# Fitting a helical minibinder to a DUF2795 domain

A surface that mixes exposed hydrocarbon with charge poses a chemical problem: a binder must cover the greasy parts without burying polar groups that lack partners. Here that surface belonged to a DUF2795 domain-containing protein from a Chloroflexota bacterium. All structures and outcomes described here were computed, not measured.

Target sequence: MRLALPPGMQELDQSAVASQFVKDLVYPVAKADVLREAGEAKLADEIVASLQRLPERTFEDAADLTQALNDTA

Starting binder: SARRRLRRKRRRLRRRIRRFKRRVKRLERRVERKGLSGLKRQVRILFGVVDNLELLVIALQKRTKPRAAARSARKLARKLRAGIRALERVVAAA

Structure prediction before any mutation:
């Protein structure tokens, strides 16, 4: 059973989980590999949907990927 | 100059992030003292958002589009502040 988070906290939760995932990747990383890693980590559907919107390119580091995710939001 | 404005903007964001981090740490201690274990997840979420802000500040240093990174950071900072305030109210009422 999961306690329901306030709506604002739910959005922050997704940001925090996505941030930790991004920090844990090995760079450089292509979008396809980001999506593969996300599936292996069993990330929530909302986070996977955000990753799917990423441009088809290789990301140099965590800051690059983080910026890209925020740009596509 | 554009570089000087960017450095000032980055410094301001870093100071805000440090203040947020201290505020979340104090909130964590209050949650622990009051035995509000059901709120530990929310505290953990707030720390994770602080980490995300730190990554955005790094992106400001490395990006050719620093204005977009600064916008994203300011937007997330506002949401973080609202989340911190909301949890502080819950803890104060508990």
């Amino acid at each position: 059973m999961r306690l329901a988070l306030p709506p604002g906290m739910q959005e922050l939760d997704q940001s925090a989980v996505a941030s930790q995932f991004v920090k844990d990747l090995v760079y450089p990383v292509a979008k396809a590999d980001v999506l593969r890693e996300a599936g292996e980590a069993k990330l929530a559907d909302e986070i996977v949907a955000s990753l799917q919107r990423l441009p088809e390119r290789t990301f140099e580091d965590a800051a690059d990927l983080t910026q890209a995710l925020n740009d596509t939001a | 100059s554009a570089r000087r404005r960017l450095r000032r903007k980055r410094r301001r964001l870093r100071r805000r992030i440090r203040r947020f981090k201290r505020r979340v740490k104090r909130l964590e201690r209050r949650v622990e003292r009051k035995g509000l274990s059901g709120l530990k997840r929310q505290v953990r979420i707030l720390f994770g958002v602080v980490d995300n802000l730190e990554l955005l500040v790094i992106a400001l240093q490395k990006r050719t589009k620093p204005r977009a990174a600064a916008r994203s950071a300011r937007k997330l900072a506002r949401k973080l502040r609202a989340g911190i305030r909301a949890l502080e109210r819950v803890v104060a009422a508990a």

The binder's second helix ran from a greasy target patch (Leu5, Met9, Leu12), past Ser15 and Ser19, to the target helix carrying Ala63, Thr66 and Asn70. Each variant was built on, and compared with, the best design so far, called the working design. Changed residues always belong to the binder.

## Ile45Leu and Lys62Glu

Ile45 lay against target Leu5, Met9, Leu12 and Asp13, while Lys62 formed a salt bridge with target Asp61. Predicted binding was reduced. The pose shifted, Leu45 traded Leu5 and Met9 for Ala16, and Glu62 found no lasting partner. Poorer shape matching or repulsion between acids could be responsible.

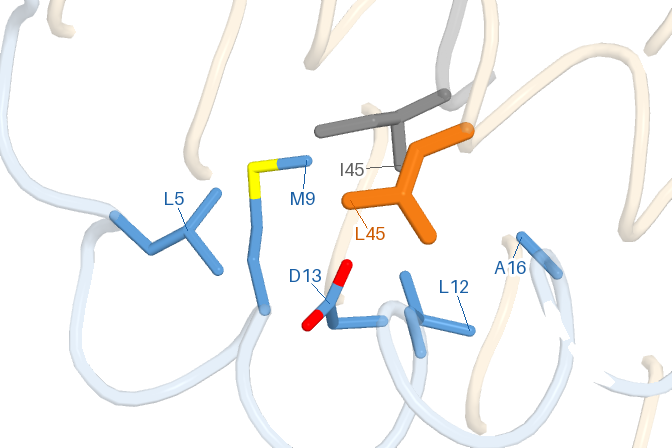
Ile45Leu beside target Leu5, Met9 and Leu12, with the old side chain gray, the new one orange and target residues blue. Each close-up shows one of several predicted models, with close polar atoms joined by dashes; the description keeps to bonds found in a majority of the models.

## Arg41Lys and Leu76Met

Arg41 touched target Leu5 and paired with Asp13, despite the like charge of Arg2 nearby; Leu76 grazed target Leu12 and Ser15. The pair reduced predicted binding. Lys41 kept the salt bridge and Met76 remained marginal, but positions 41 and 45 both lost Leu5, suggesting that covering this leucine mattered.

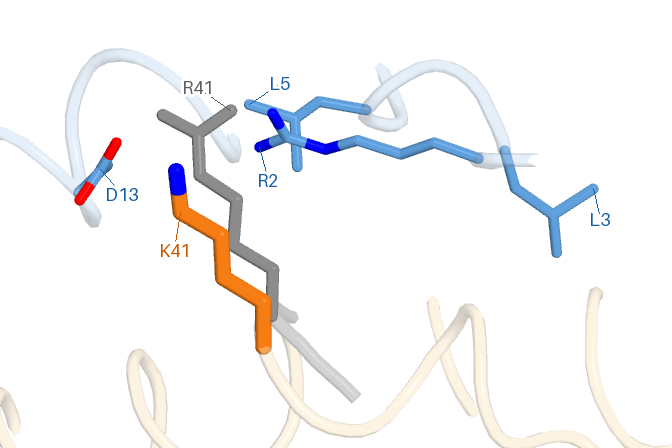
Arg41Lys with target Arg2, Leu5 and Asp13.

## Arg41Leu and Ile45Glu

Both original residues contacted target Leu5 and Asp13. Predicted binding was greatly reduced, and the binder could not be placed reliably. Removing Asp13's positive partner while pushing an acid into the greasy patch was probably costly.

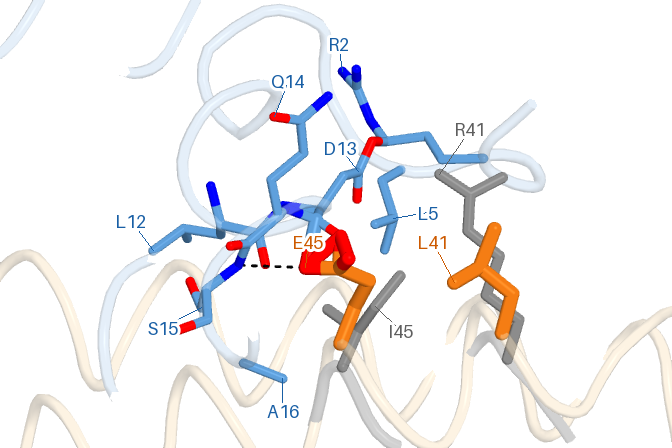
Arg41Leu and Ile45Glu near target Leu5, Leu12 and Asp13.

## Ser72Lys and Leu80Arg

In the third helix, Ser72 rested against target Asn70 and Leu80 brushed target Leu12. A large reduction in predicted binding followed, with no trustworthy pose. Lysine may have crowded Asn70, or arginine may have brought charge into nonpolar surroundings.

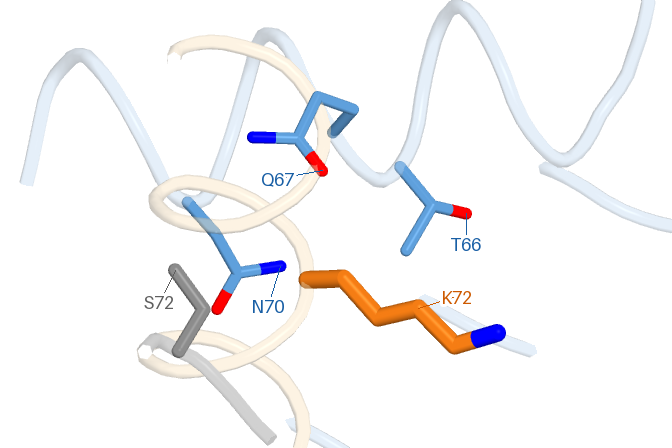
Ser72Lys laid onto the earlier design's pose, with target Thr66, Gln67 and Asn70.

## Ala68Lys and Gly83Leu

Ala68 lay just within reach of target Asp71, and Gly83 of target Met9 and Leu12. Predicted binding was sharply reduced, leaving the arrangement uncertain. Leucine might have lacked room where glycine had fitted, though the lysine could also have contributed.

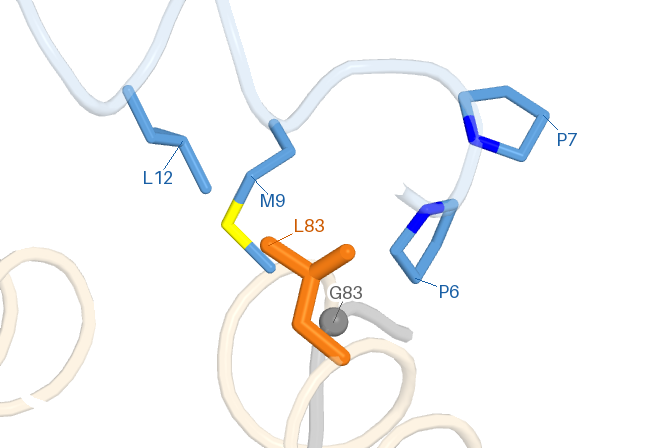
Gly83Leu near target Pro6, Met9 and Leu12.

## Asn52Phe

Asn52 hydrogen-bonded to target Ser15 and leaned against Ser19. This change left predicted binding essentially unchanged. The phenyl ring touched both serines and Thr66, so broader packing apparently offset the lost hydrogen bond.

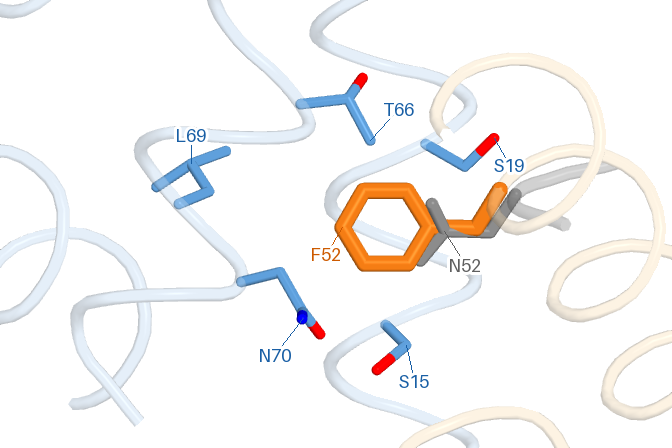
Asn52Phe among target Ser15, Ser19, Thr66 and Asn70.

## Gly48Tyr and Ala68Ser

Gly48 skimmed target Ala16 and Ser19, and Ala68 skimmed target Asp71. Predicted binding was reduced. Tyr48 hydrogen-bonded to target Ser19 and Gln20, and Ser68 to Asp71, yet binder Ile45 lost Leu5. A side chain at 48 may have levered the helix out of its seat.

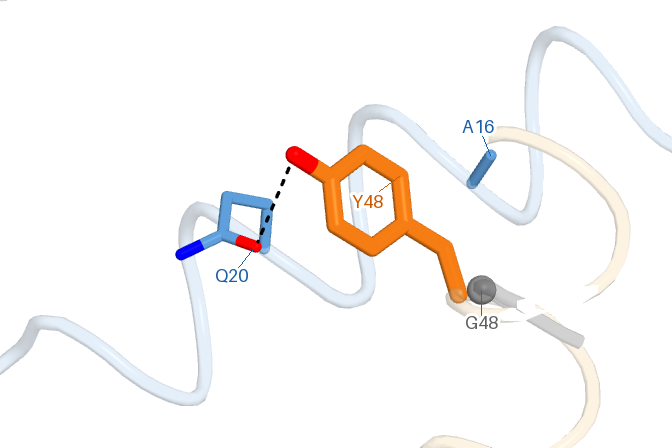
Gly48Tyr beside target Ala16 and Gln20.

## Val49Trp and Ala59Ile

Val49 sat against target Leu12, and Ala59 against target Ala63 and Gln67. Together the changes greatly reduced predicted binding, and no dependable pose emerged. Both added bulk where the helices already met, making crowding plausible.

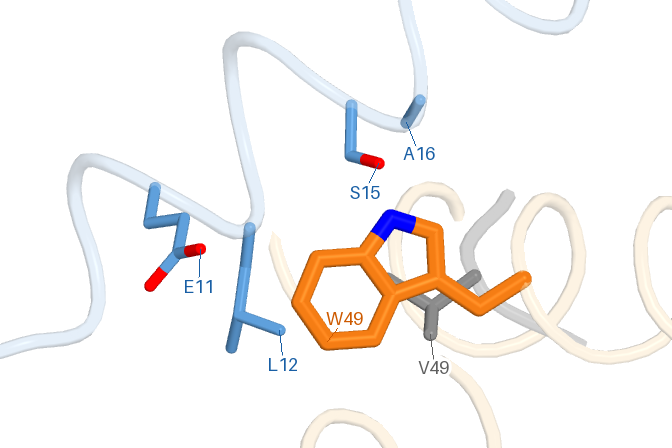
Val49Trp near target Glu11, Leu12 and Ser15.

## Ile45Val and Ser72Glu

Ile45 covered the target's greasy patch, while Ser72 met target Asn70. Predicted binding was much reduced, and the docking became unreliable. Valine may have underfilled the patch; glutamate, like lysine earlier, may have been too long for position 72.

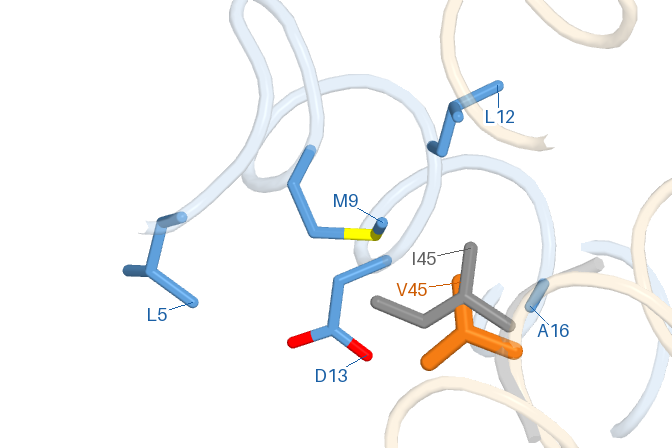
Ile45Val with target Leu5, Met9, Leu12 and Asp13.

## Asn52His

Asn52 still contacted target Ser15 and Ser19. Predicted binding was greatly improved, and this variant became the working design. His52 kept both contacts and added a hydrogen bond to target Asn70. Elsewhere, binder Gly48 gained a backbone hydrogen bond with Ser19, and binder Lys65 paired with Asp71. Unlike phenylalanine, histidine offers a ring with polar nitrogens, which probably let it link two target helices.

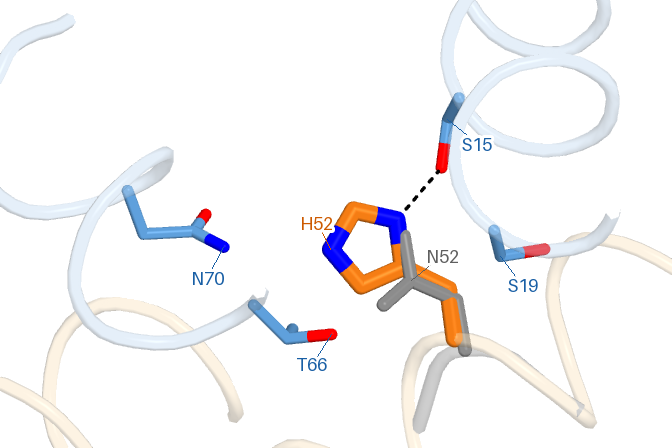
Asn52His among target Ser15, Ser19, Thr66 and Asn70.

## Leu46Phe and Ala69Thr

Leu46 touched target Met9, and Ala69 scarcely reached target Gln67. The pair improved predicted binding and was carried forward. Phe46 spanned Met9 and Leu12, while Thr69 hydrogen-bonded to Gln67. Either the wider nonpolar cover or the polar link could have helped.

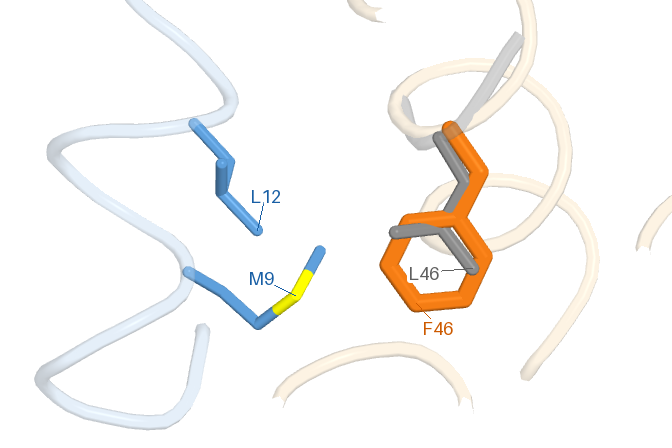
Leu46Phe with target Met9 and Leu12.

## Ser37Ile and Lys62Met

Ser37 had no persistent target contact; Lys62 paired with target Asp61. Predicted binding was about unchanged, so the working design stood. Ile37 remained unengaged and Met62 settled against target Asp64, suggesting that the salt bridge was replaceable.

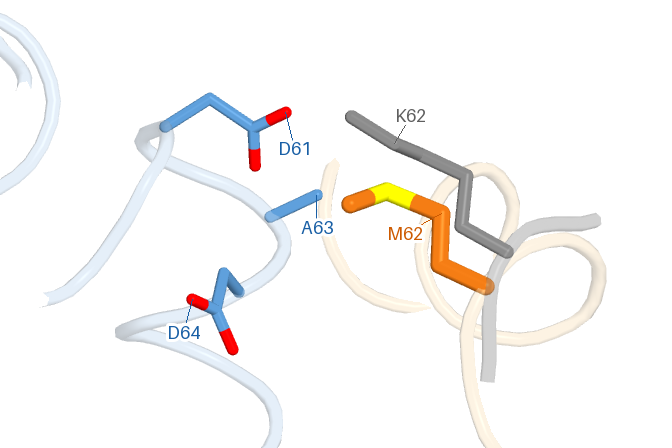
Lys62Met near target Asp61, Ala63 and Asp64.

## Gly48Glu and Arg63Leu

Gly48 made its backbone hydrogen bond with target Ser19, while loop residue Arg63 had no regular partner. Predicted binding was strongly reduced. Glu48 gained a salt bridge to target Lys23 and Leu63 engaged nothing, but binder Arg41 and Ile45 lost Leu5. As with tyrosine, filling position 48 may have loosened the hold on the greasy patch.

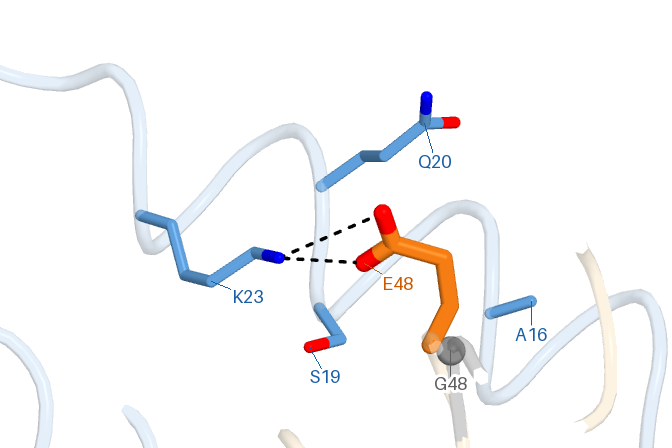
Gly48Glu with target Ala16, Ser19 and Lys23.

## Gln42Leu and Thr64Arg

Gln42 lay against target Pro6 and Met9; Thr64, in the loop, made no stable contact. With predicted binding roughly unchanged, neither change was kept. Leu42 touched Leu5 and Met9. Arg64 paired with target Asp64 but approached target Arg57, so attraction and repulsion may have cancelled.

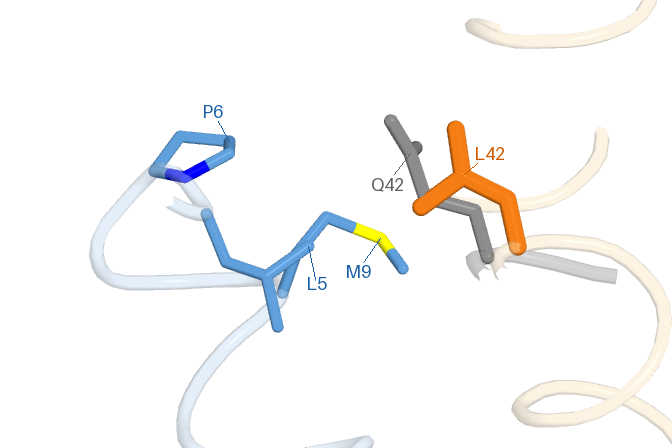
Gln42Leu beside target Leu5, Pro6 and Met9.

## Ile58Glu and Thr64Ile

Ile58 contacted target Ala63, and Thr64 remained free. Predicted binding was improved, giving a new working design. Glu58 only grazed Ala63, whereas Ile64 nestled against target Asp64 and Gln67, and binder Lys65 also reached Gln67, although Thr69 lost its hydrogen bond there. Better loop packing is a likely explanation, but the changes were not tested separately.

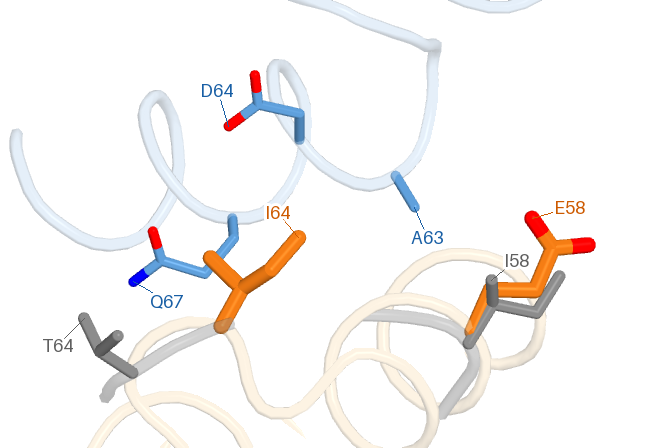
Ile58Glu and Thr64Ile near target Ala63, Asp64 and Gln67, with the old binder laid onto the new pose.

## Ile64Thr and Thr69Ala

Ile64 rested on target Asp64 and Gln67, and Thr69 lightly brushed Gln67. Reverting both greatly reduced predicted binding. Thr64 and Ala69 made only glancing contact with Gln67, and binder Lys65 stopped packing there. This again suggested that the loop mattered, without excluding a role for Thr69.

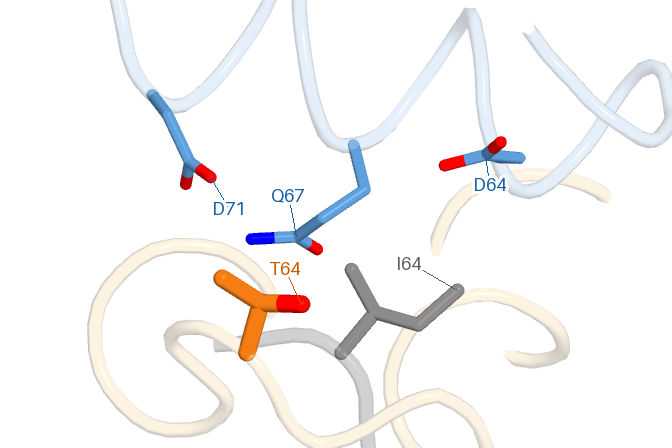
Ile64Thr with target Asp64, Gln67 and Asp71.

## Leu39Gln and Phe46Val

Leu39 had no consistent target contact, while Phe46 covered target Met9 and Leu12. Predicted binding was effectively unchanged, and the variant was set aside. Gln39 stayed unengaged and Val46 touched only Met9, so the aromatic ring appeared dispensable in this background.

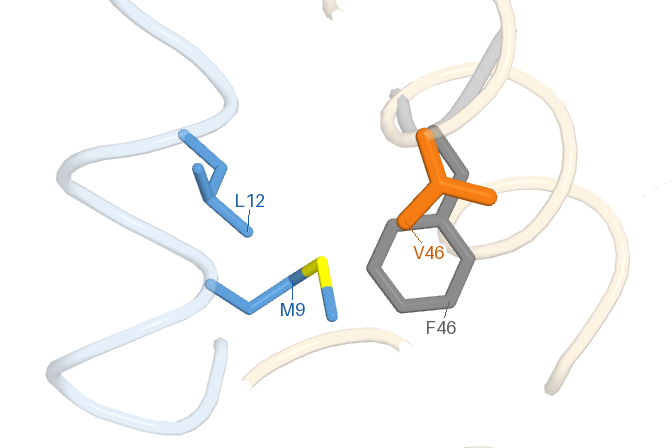
Phe46Val with target Met9 and Leu12.

## Leu80Tyr

Leu80 made slight contact with target Leu12. The change left predicted binding about the same and was not adopted. Tyr80 was equally peripheral, suggesting that the position tolerated uncharged bulk but gained little from it.

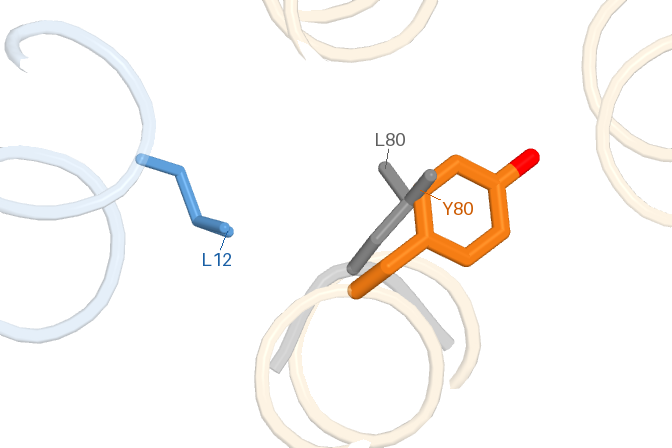
Leu80Tyr near target Leu12.

## What this target wants from a binder

The best design carried Leu46Phe, Asn52His, Ile58Glu, Thr64Ile and Ala69Thr. Its predicted binding was greatly improved over the start, with a confidently modelled interface.

Final binder: SARRRLRRKRRRLRRRIRRFKRRVKRLERRVERKGLSGLKRQVRIFFGVVDHLELLVEALQKRIKPRATARSARKLARKLRAGIRALERVVAAA

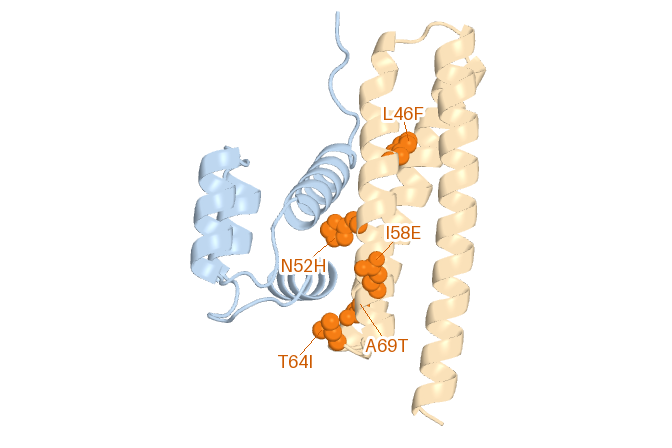
The final complex, with the target pale blue, the binder pale orange and side chains that differ from the start as orange spheres.

The predictions favored nonpolar cover for target Leu5, Met9 and Leu12, supplied by binder Ile45, Val49 and a hydrophobic residue at 46, with Arg41 reaching both Leu5 and Asp13. In the middle they favored glycine at 48 and, most clearly, histidine at 52, whose ring could pack while hydrogen-bonding to target Ser15 and Asn70. Further along, binder Leu55, Leu56 and Ala59 covered the target's Ala63–Gln67 stretch, and the preferred loop placed nonpolar Ile64 against target Gln67. Binder Asp51, Lys65 and Lys79 made salt bridges to target Lys23, Asp71 and Glu11.

The predictions disfavored replacing Arg41 or Ile45, putting charge near the greasy patch at 45 or 80, and enlarging the small residues at 48, 49, 59, 72 or 83, although these warnings all came from paired changes. New polar contacts were best avoided when they came at the cost of covering target Leu5.